# Reading a nanobody interface through its substitutions

The starting design was a nanobody against a CAAX protease from Pseudonocardia, and it had no reliably predicted position on that target. All structures and outcomes here were computed rather than measured, so they remain unverified predictions.

Target sequence: MSNSPAGSASPLLIQQYLSPARLSTYVGACGGDLGTALGLYRWNASVSAAFWEVLGHGEVILRNAMHDQLTAHHQRRGLPGEWFDDPQGVFNNRTTDDVQTAKRRAGRGAPPGKVVAELSFGFWRYLLANRYSTTLWPAIRHAFPQLPRRGNTRPLLERPVNDLHLLRNRIAHHEPLIREPLHKRLASLEYVLDQIDPQVRVWALDDGGRLTTLLASRP

Starting nanobody: QVQLVESGGALVQPGGSLRLSCAASGRFDFISSARWYRQAPGKEREWVAYISSSGFWTFYEDSVKGRFTISRDDARNTVYLQMNSLKPEDTAVYYCAALGRVRGKVYHYWGQGTQVTVSS

Here is the predicted structure of the unmutated complex.
Amino acid sequence: MSNSPAGSASPLLIQQYLSPARLSTYVGACGGDLGTALGLYRWNASVSAAFWEVLGHGEVILRNAMHDQLTAHHQRRGLPGEWFDDPQGVFNNRTTDDVQTAKRRAGRGAPPGKVVAELSFGFWRYLLANRYSTTLWPAIRHAFPQLPRRGNTRPLLERPVNDLHLLRNRIAHHEPLIREPLHKRLASLEYVLDQIDPQVRVWALDDGGRLTTLLASRP
Amino acid sequence: QVQLVESGGALVQPGGSLRLSCAASGRFDFISSARWYRQAPGKEREWVAYISSSGFWTFYEDSVKGRFTISRDDARNTVYLQMNSLKPEDTAVYYCAALGRVRGKVYHYWGQGTQVTVSS
């Protein structure tokens, strides 16, 4: 362990506590230079935090837009309960299990909004899958009024939402983003929100330039 | 005063090509995401193409996919639609729509339209 000024630790000491395994991707990206790798590691943490904020806005907006349309469709059909109760049996086992997990987390007797808040980003992405193209997409598409009215438009939404789901998971698991095409991921978020409402997209992505500045300043 | 101005509409033969331009005029900071729409006589206005503010994402309506290309030149605050292999069914007034920032505020803008006619 080297002698350092107060508040300064050696790169090797930091590697000990972050572990060589966790730093290995950054060390490889920096040609084996641990000092530079710690800078890149810290940059990755900052970018992850900035993306988490705008993805959080995106997740809430996407979830509520889809929930509102599924609810409206359910009510127009005169069906009992909530759309996520699936009285017509259209859900597969995975979707049913996800709803049951969300209900357990929300608690006995929880209002529908609390159950919906417990449904993960992955759940909402999964409702966009091809298996629901004839059962759920006809209702869900109305959450995206800026999509083309004709043609096979479901994939135009599913693909960028899948990219965001994968990015969100990497951030949640503290995984490196340095190999991700982050400018393209930001554009995916812009696209998805633009299909919901361009004014809402402008609000959601207005972070004072923080994310784009971080992307431009990669060590 | 900011305006979107479309240009490049013309009469062309089937199989021909045109390039439409949508330029922001007046004082403005930037064009954000943008779309091209078209409206044939007696039809509803329909979406044709989308481009993100960065240009990394482009999307197309199915009937124009592979034939039309949307692009942008941020230095000129201009969005383009390259239309190849034109068909009589592409005959329409083409409109540009975009979000633009002026003095820190964001506005939704539409152009006046440019006529494209595809016939022998």
């Amino acid at each position: 362990m080297s002698n350092s000024p107060a508040g300064s630790a050696s790169p090797l000491l930091i590697q000990q506590y972050l572990s060589p395994a966790r730093l290995s991707t950054y060390v490889g990206a920096c040609g084996g230079d641990l000092g530079t790798a710690l800078g890149l590691y810290r940059w990755n943490a900052s970018v992850s935090a900035a993306f988490w904020e705008v993805l959080g806005h995106g997740e809430v907006i996407l979830r509520n837009a889809m929930h509102d349309q599924l609810t409206a469709h359910h009510q127009r059909r005169g069906l009992p309960g909530e759309w996520f109760d699936d009285p017509q049996g259209v859900f597969n086992n995975r979707t049913t299990d996800d709803v049951q997990t969300a209900k357990r987390r929300a608690g006995r007797g929880a209002p529908p909004g609390k159950v919906v808040a417990e449904l993960s980003f992955g759940f909402w992405r999964y409702l966009l899958a091809n298996r629901y193209s004839t059962t759920l997409w006809p209702a869900i598409r109305h959450a995206f009024p800026q999509l083309p009215r004709r043609g096979n438009t479901r994939p135009l939404l599913e693909r960028p939402v899948n990219d965001l789901h994968l990015l969100r998971n990497r951030i949640a698991h503290h995984e490196p983003l340095i190999r991700e095409p982050l400018h393209k991921r930001l554009a995916s978020l812009e696209y998805v929100l633009d299909q919901i409402d361009p004014q809402v997209r402008v609000w959601a992505l207005d972070d004072g330039g923080r994310l784009t500045t971080l992307l431009a300043s990669r060590p | 005063q900011v305006q979107l101005v479309e240009s490049g509409g013309a009469l062309v033969q089937p199989g021909g090509s045109l390039r439409l331009s949508c330029a922001a005029s007046g004082r403005f900071d930037f064009i954000s995401s943008a779309r091209w729409y078209r409206q044939a006589p007696g039809k509803e206005r329909e979406w044709v193409a989308y481009i993100s503010s960065s240009g990394f994402w482009t999307f197309y309506e199915d009937s124009v996919k592979g034939r039309f290309t949307i692009s942008r030149d941020d230095a000129r605050n201009t969005v383009y639609l390259q239309m190849n292999s034109l068909k009589p069914e592409d005959t329409a007034v083409y409109y540009c729509a975009a979000l633009g920032r002026v003095r820190g505020k964001v506005y939704h803008y539409w152009g006046q339209g440019t006529q494209v006619t595809v016939s022998s």

Numbering runs sequentially along each chain, without an antibody scheme. Every substitution was made in the best nanobody so far, called the incumbent.

## Ser33Lys

Ser33 in CDR1, with no assignable contacts, became a long, positively charged lysine. Against the incumbent, the variant's predicted binding was judged worse. Its placement was also uncertain, leaving no structural explanation, and serine stayed.

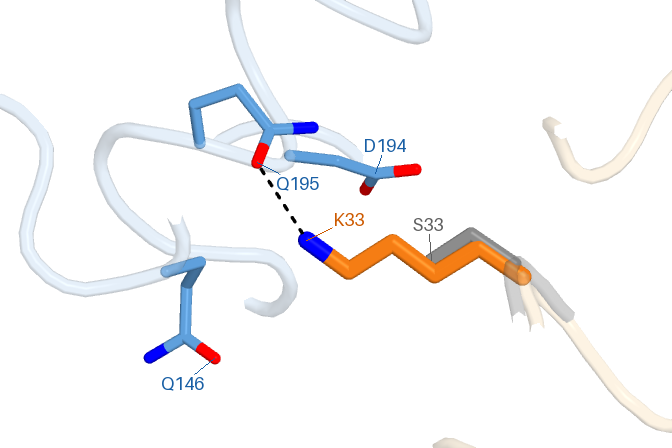
Ser33Lys, with the old side chain in gray, the new one in orange, and target Gln146, Asp194 and Gln195 in blue. In every panel, a dashed line is a polar contact in that particular model; only those that persist from model to model count as bonds in the text.

## Tyr50Thr and Ser52Arg

In CDR2, Tyr50 lost its ring and Ser52 became a bulky arginine; neither had known partners. Predicted affinity went down, and both were dropped. No dependable pose emerged, and neither substitution could be blamed alone.

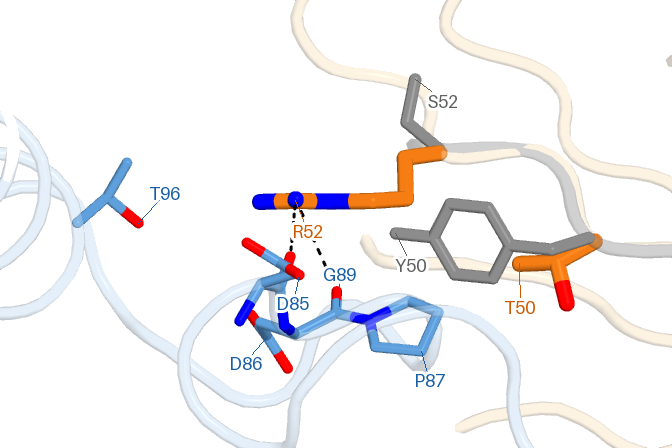
Tyr50Thr and Ser52Arg, with target Asp85, Asp86, Pro87, Gly89 and Thr96.

## Lys105Leu

Lys105 in CDR3, likewise unplaced, became a hydrophobic leucine. The short version: likely no change. Leucine made no consistent contact with the target, which may explain the indifference, and lysine remained.

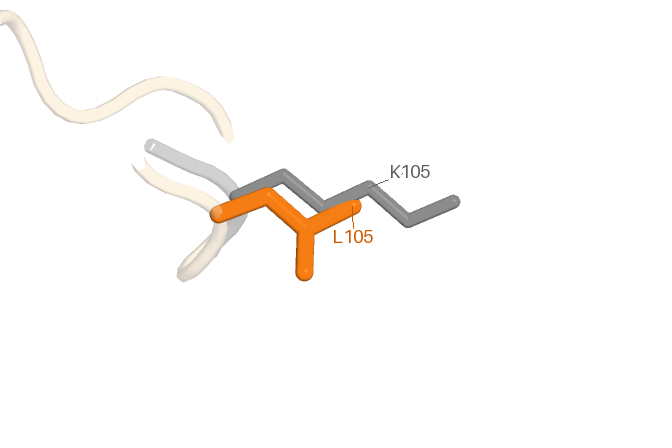
Lys105Leu, with no target residue near enough to show.

## Phe59Tyr

This substitution added a hydroxyl to Phe59 in CDR2, whose contacts were undefined. The variant was predicted to bind more weakly than the incumbent and was set aside. Its pose was too uncertain to say why.

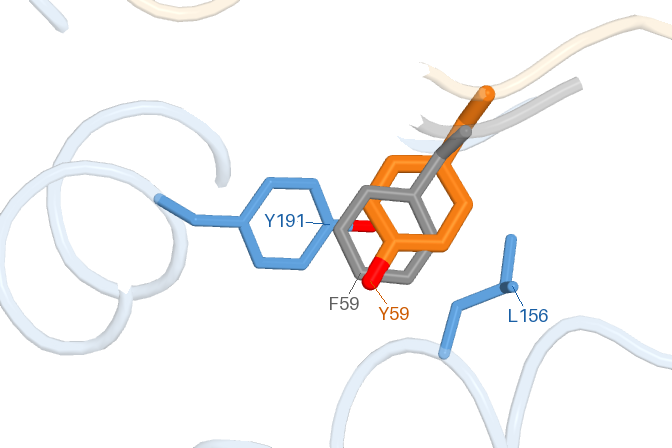
Phe59Tyr, with target Leu156 and Tyr191.

## Phe56Lys

Phe56, another CDR2 residue without established partners, traded its ring for a charged chain. Modelled binding was judged worse, so phenylalanine stayed. Losing hydrophobic surface may have hurt, but there was no reliable pose to support that idea.

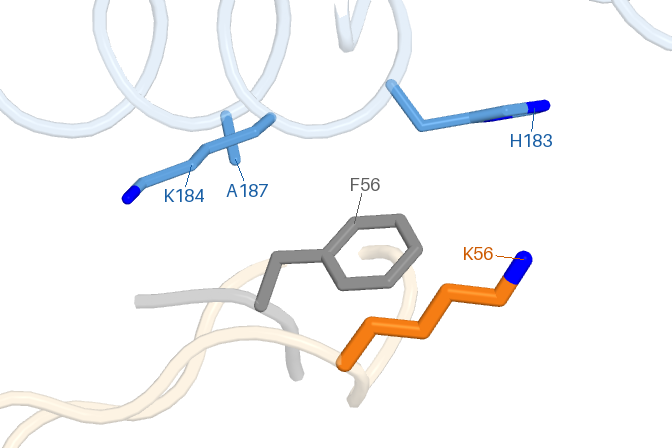
Phe56Lys, with target His183, Lys184 and Ala187.

## Trp57Phe and Gly104Ser

Trp57 in CDR2 became a smaller aromatic, while Gly104 in CDR3 became serine. Neither had defined contacts beforehand. Predicted affinity went up, and this variant became the incumbent.

The nanobody now had a credible pose. Its Phe57 lay against Pro160, Ala187, Ser188 and Tyr191 on the target's helices, while its Ser104 only grazed target Val202. A phenyl ring plausibly suited that largely nonpolar patch, although neither substitution was tested alone.

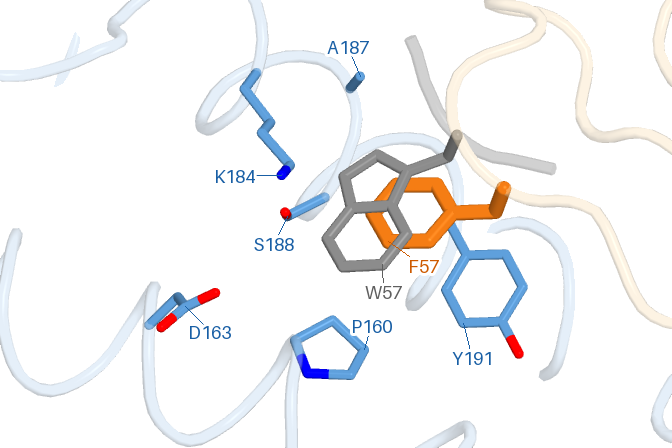
Trp57Phe, with target Pro160, Ala187, Ser188 and Tyr191 among the residues shown.

## Tyr50Phe

Tyr50 in CDR2 rested against target Tyr191 and hydrogen-bonded to target Gln195; phenylalanine removed just its hydroxyl. In short, binding was likely worse.

The ring still met target Tyr191, but the hydrogen bond disappeared, as did the contact between nanobody Phe59 and target Pro148. The hydroxyl probably helped anchor this region, and tyrosine was retained.

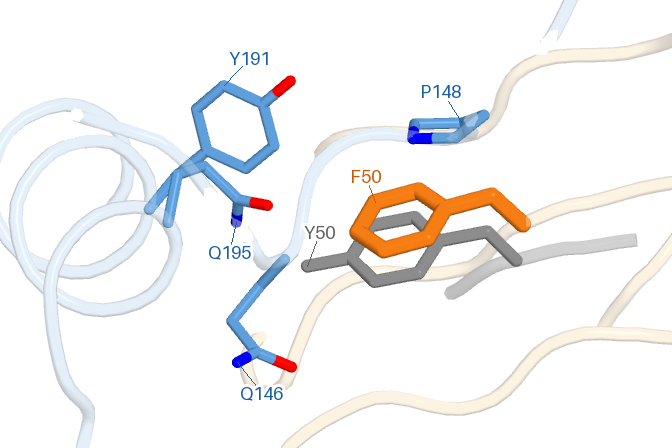
Tyr50Phe, with target Gln146, Pro148, Tyr191 and Gln195.

## Val106Leu

Val106 in CDR3, which touched target Pro198 and Gln199, was lengthened to leucine. Variant and incumbent were predicted to bind about equally. Leucine kept target Pro198 and exchanged Gln199 for Val202, apparently an even trade, so valine stayed.

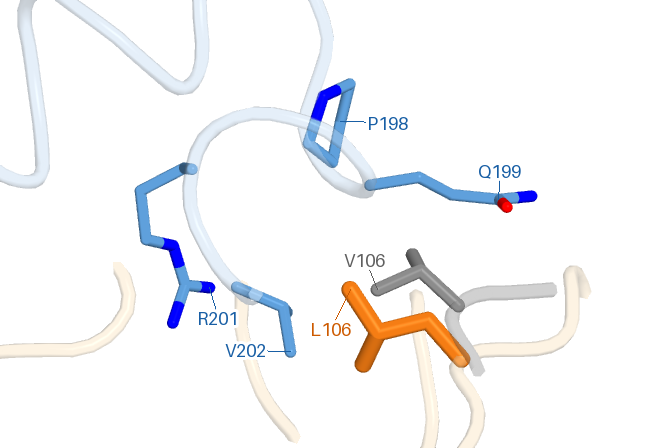
Val106Leu, with target Pro198, Gln199, Arg201 and Val202.

## Ser54Gly

Ser54 in CDR2 lightly brushed target Ala187 and Glu190, and glycine removed its side chain. Computed binding was judged worse than the incumbent's.

Glycine held no steady contact, and the pose moved. Nanobody Phe56, Phe57 and Val106 gained target His183, Lys184 and Val202, respectively. However, Phe57 left target Pro160 and Tyr191, and nanobody Tyr50 lost its bond to target Gln195. Serine, which was kept, may have maintained a loop shape that flexible glycine could not.

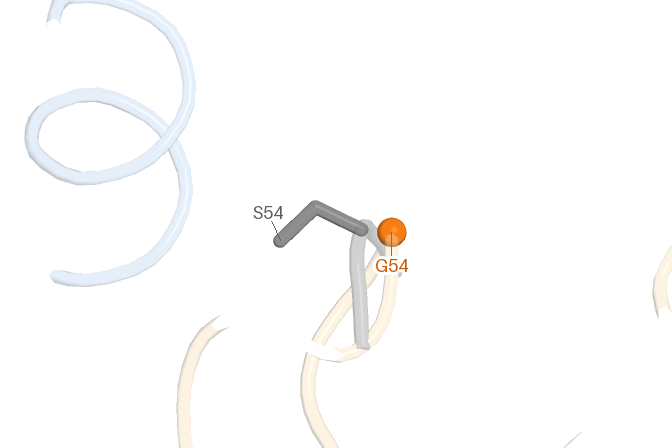
Ser54Gly, with the old binder overlaid on the new pose and no target residue close enough to draw.

## Phe59Leu

Phe59 in CDR2, seated against target Pro148, Leu156 and Tyr191, became a smaller, nonaromatic leucine. Predicted affinity rose sharply, making this the incumbent.

Leucine kept target Leu156 and Tyr191 while the surrounding contacts rearranged. Nanobody Ser33 and Tyr50 gained hydrogen bonds to target Asp194, and framework Trp47 reached target Leu156. In exchange, nanobody Tyr50, Phe56 and Val106 let go of target Gln195, Ala187 and Pro198, respectively. A smaller hydrophobic residue probably gave its neighbours room to settle more favorably.

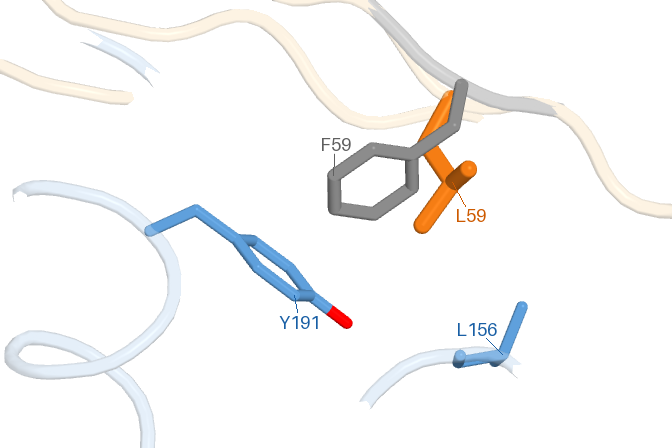
Phe59Leu, with target Leu156 and Tyr191.

## Ser52Ile

Ser52 in CDR2 sat against target Ala187 and was replaced by branched isoleucine. The short version: likely much worse binding. The nanobody could no longer be placed reliably, suggesting too little room for a larger side chain. That would also fit the earlier variant containing Ser52Arg. Serine stayed.

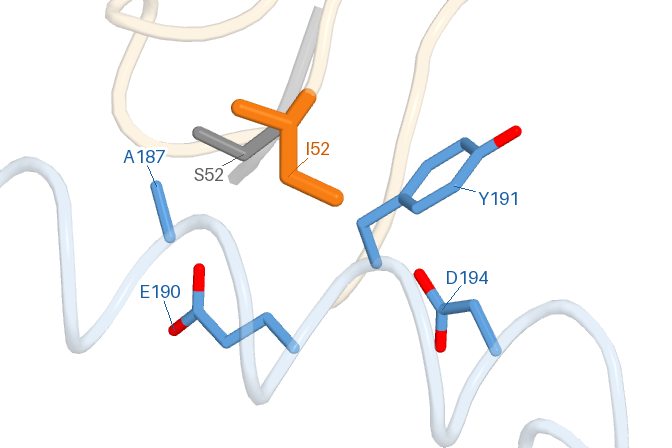
Ser52Ile, with target Ala187, Glu190, Tyr191 and Asp194.

## Val106Tyr

Val106 in CDR3 now touched target Val202 and made a backbone hydrogen bond to target Gln199. With tyrosine in its place, the variant was predicted to bind more tightly and became the incumbent.

Tyrosine preserved those contacts. Elsewhere, nanobody Ser33 gained a hydrogen bond to target Arg201, and nanobody His108 met target Pro198. The benefit may have been indirect, with the ring adjusting how CDR3 sat.

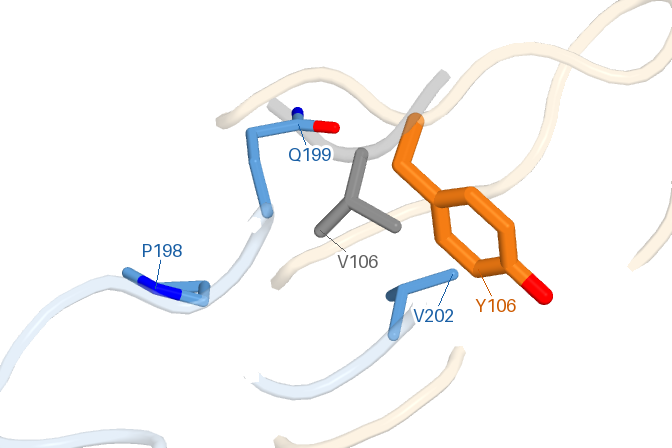
Val106Tyr, with target Pro198, Gln199 and Val202.

## Tyr106Leu

Tyr106, with its backbone bond to target Gln199 and contact with target Val202, was changed to leucine. Predicted binding was judged worse.

Leucine touched target Pro198, Gln199 and Val202, but lacked the backbone bond, and the contacts just gained by nanobody Ser33 and His108 vanished. This supported the idea that tyrosine, which stayed, helped position other residues.

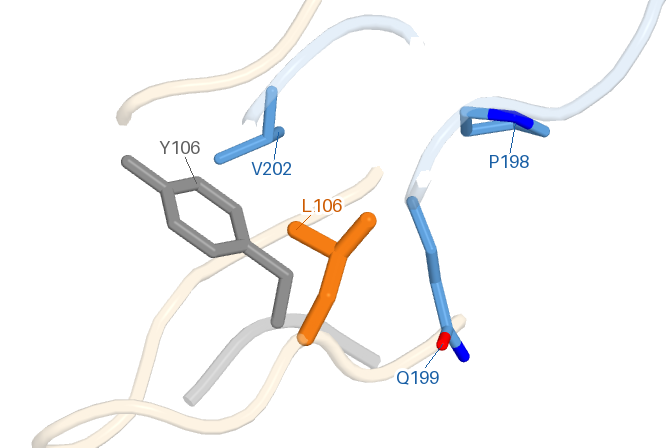
Tyr106Leu, with target Pro198, Gln199 and Val202.

## Ser33Asn

Ser33 in CDR1, hydrogen-bonded to target Asp194 and Arg201, became a larger but still polar asparagine. Predicted affinity fell steeply.

Asparagine kept the bond to target Asp194 but lost Arg201, and a new contact between framework Glu44 and target Arg150 did not compensate. The site probably needed a compact side chain, consistent with the lysine result, though the lost bond hardly explained so large a drop. Serine remained.

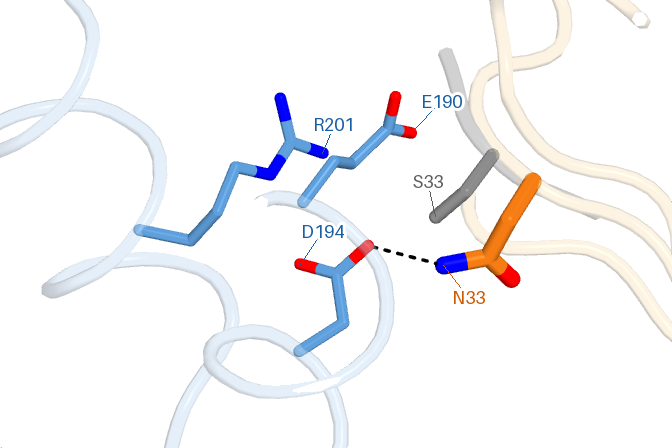
Ser33Asn, with target Glu190, Asp194 and Arg201.

## Leu59Trp

Leu59 in CDR2, nestled against target Leu156 and Tyr191, became a bulky tryptophan. In brief, binding was likely far worse, and leucine was kept.

Tryptophan touched target Pro148 and Leu156 but missed Tyr191. Nanobody Tyr50 regained target Gln195, and nanobody Phe56 picked up target Lys184 and Ala187. Meanwhile, nanobody Ser33 lost target Arg201, Trp47 lost target Leu156, and Ser53 lost its backbone bond to target Glu190. Together with the phenylalanine and tyrosine results, this suggested that rings here crowded the interface.

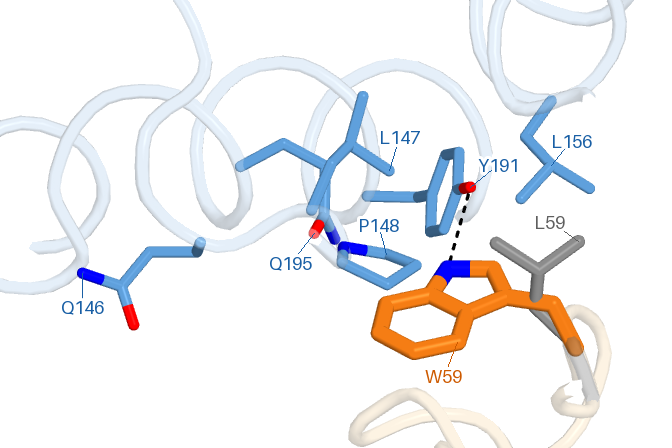
Leu59Trp, with target Pro148, Leu156, Tyr191 and Gln195 among the residues shown.

## The final design: Trp57Phe, Phe59Leu, Gly104Ser and Val106Tyr

The best design overall carried these four substitutions. It had a confidently modelled interface and was predicted to bind far better than the start.

Final nanobody: QVQLVESGGALVQPGGSLRLSCAASGRFDFISSARWYRQAPGKEREWVAYISSSGFFTLYEDSVKGRFTISRDDARNTVYLQMNSLKPEDTAVYYCAALGRVRSKYYHYWGQGTQVTVSS

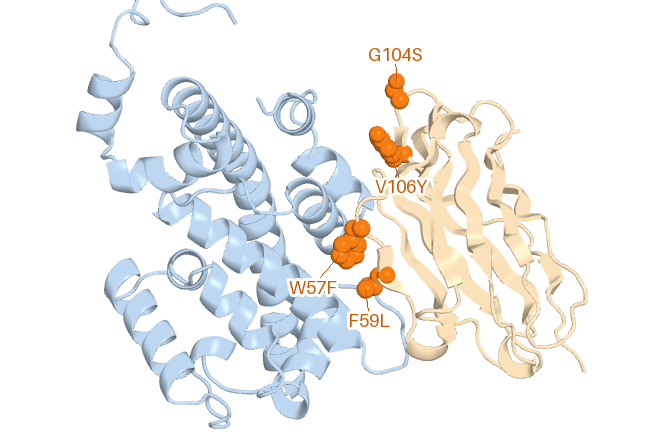
The whole final complex, with the target in pale blue, the nanobody in pale orange, and side chains that differ from the start as orange spheres.

## What this target wants

The predictions favored hydrophobic side chains of the right size around target Tyr191. On the nanobody, that meant leucine at 59, phenylalanine at 57 (tested only alongside Gly104Ser), and tyrosine at 50, whose hydroxyl could serve the neighbouring polar residues.

Along the target's charged Glu190, Asp194 and Arg201, they favored small hydrogen-bonding partners, supplied by nanobody Ser32, Ser33 and Ser53, of which only Ser33 was varied. In CDR3, tyrosine at 106 was preferred over valine or leucine beside target Gln199 and Val202.

Other modelled contacts went untested: nanobody Leu99 and His108 against target Pro198, Trp47 against target Pro148 and Leu156, Arg35 bonding to target Gln195 and the Gln146 backbone, and Glu44 in a salt bridge with target Arg150.

On the nanobody, the predictions argued against aromatic rings at 59, larger side chains at 33 or 52, glycine at 54, lysine at 56, and removing the hydroxyl at 50.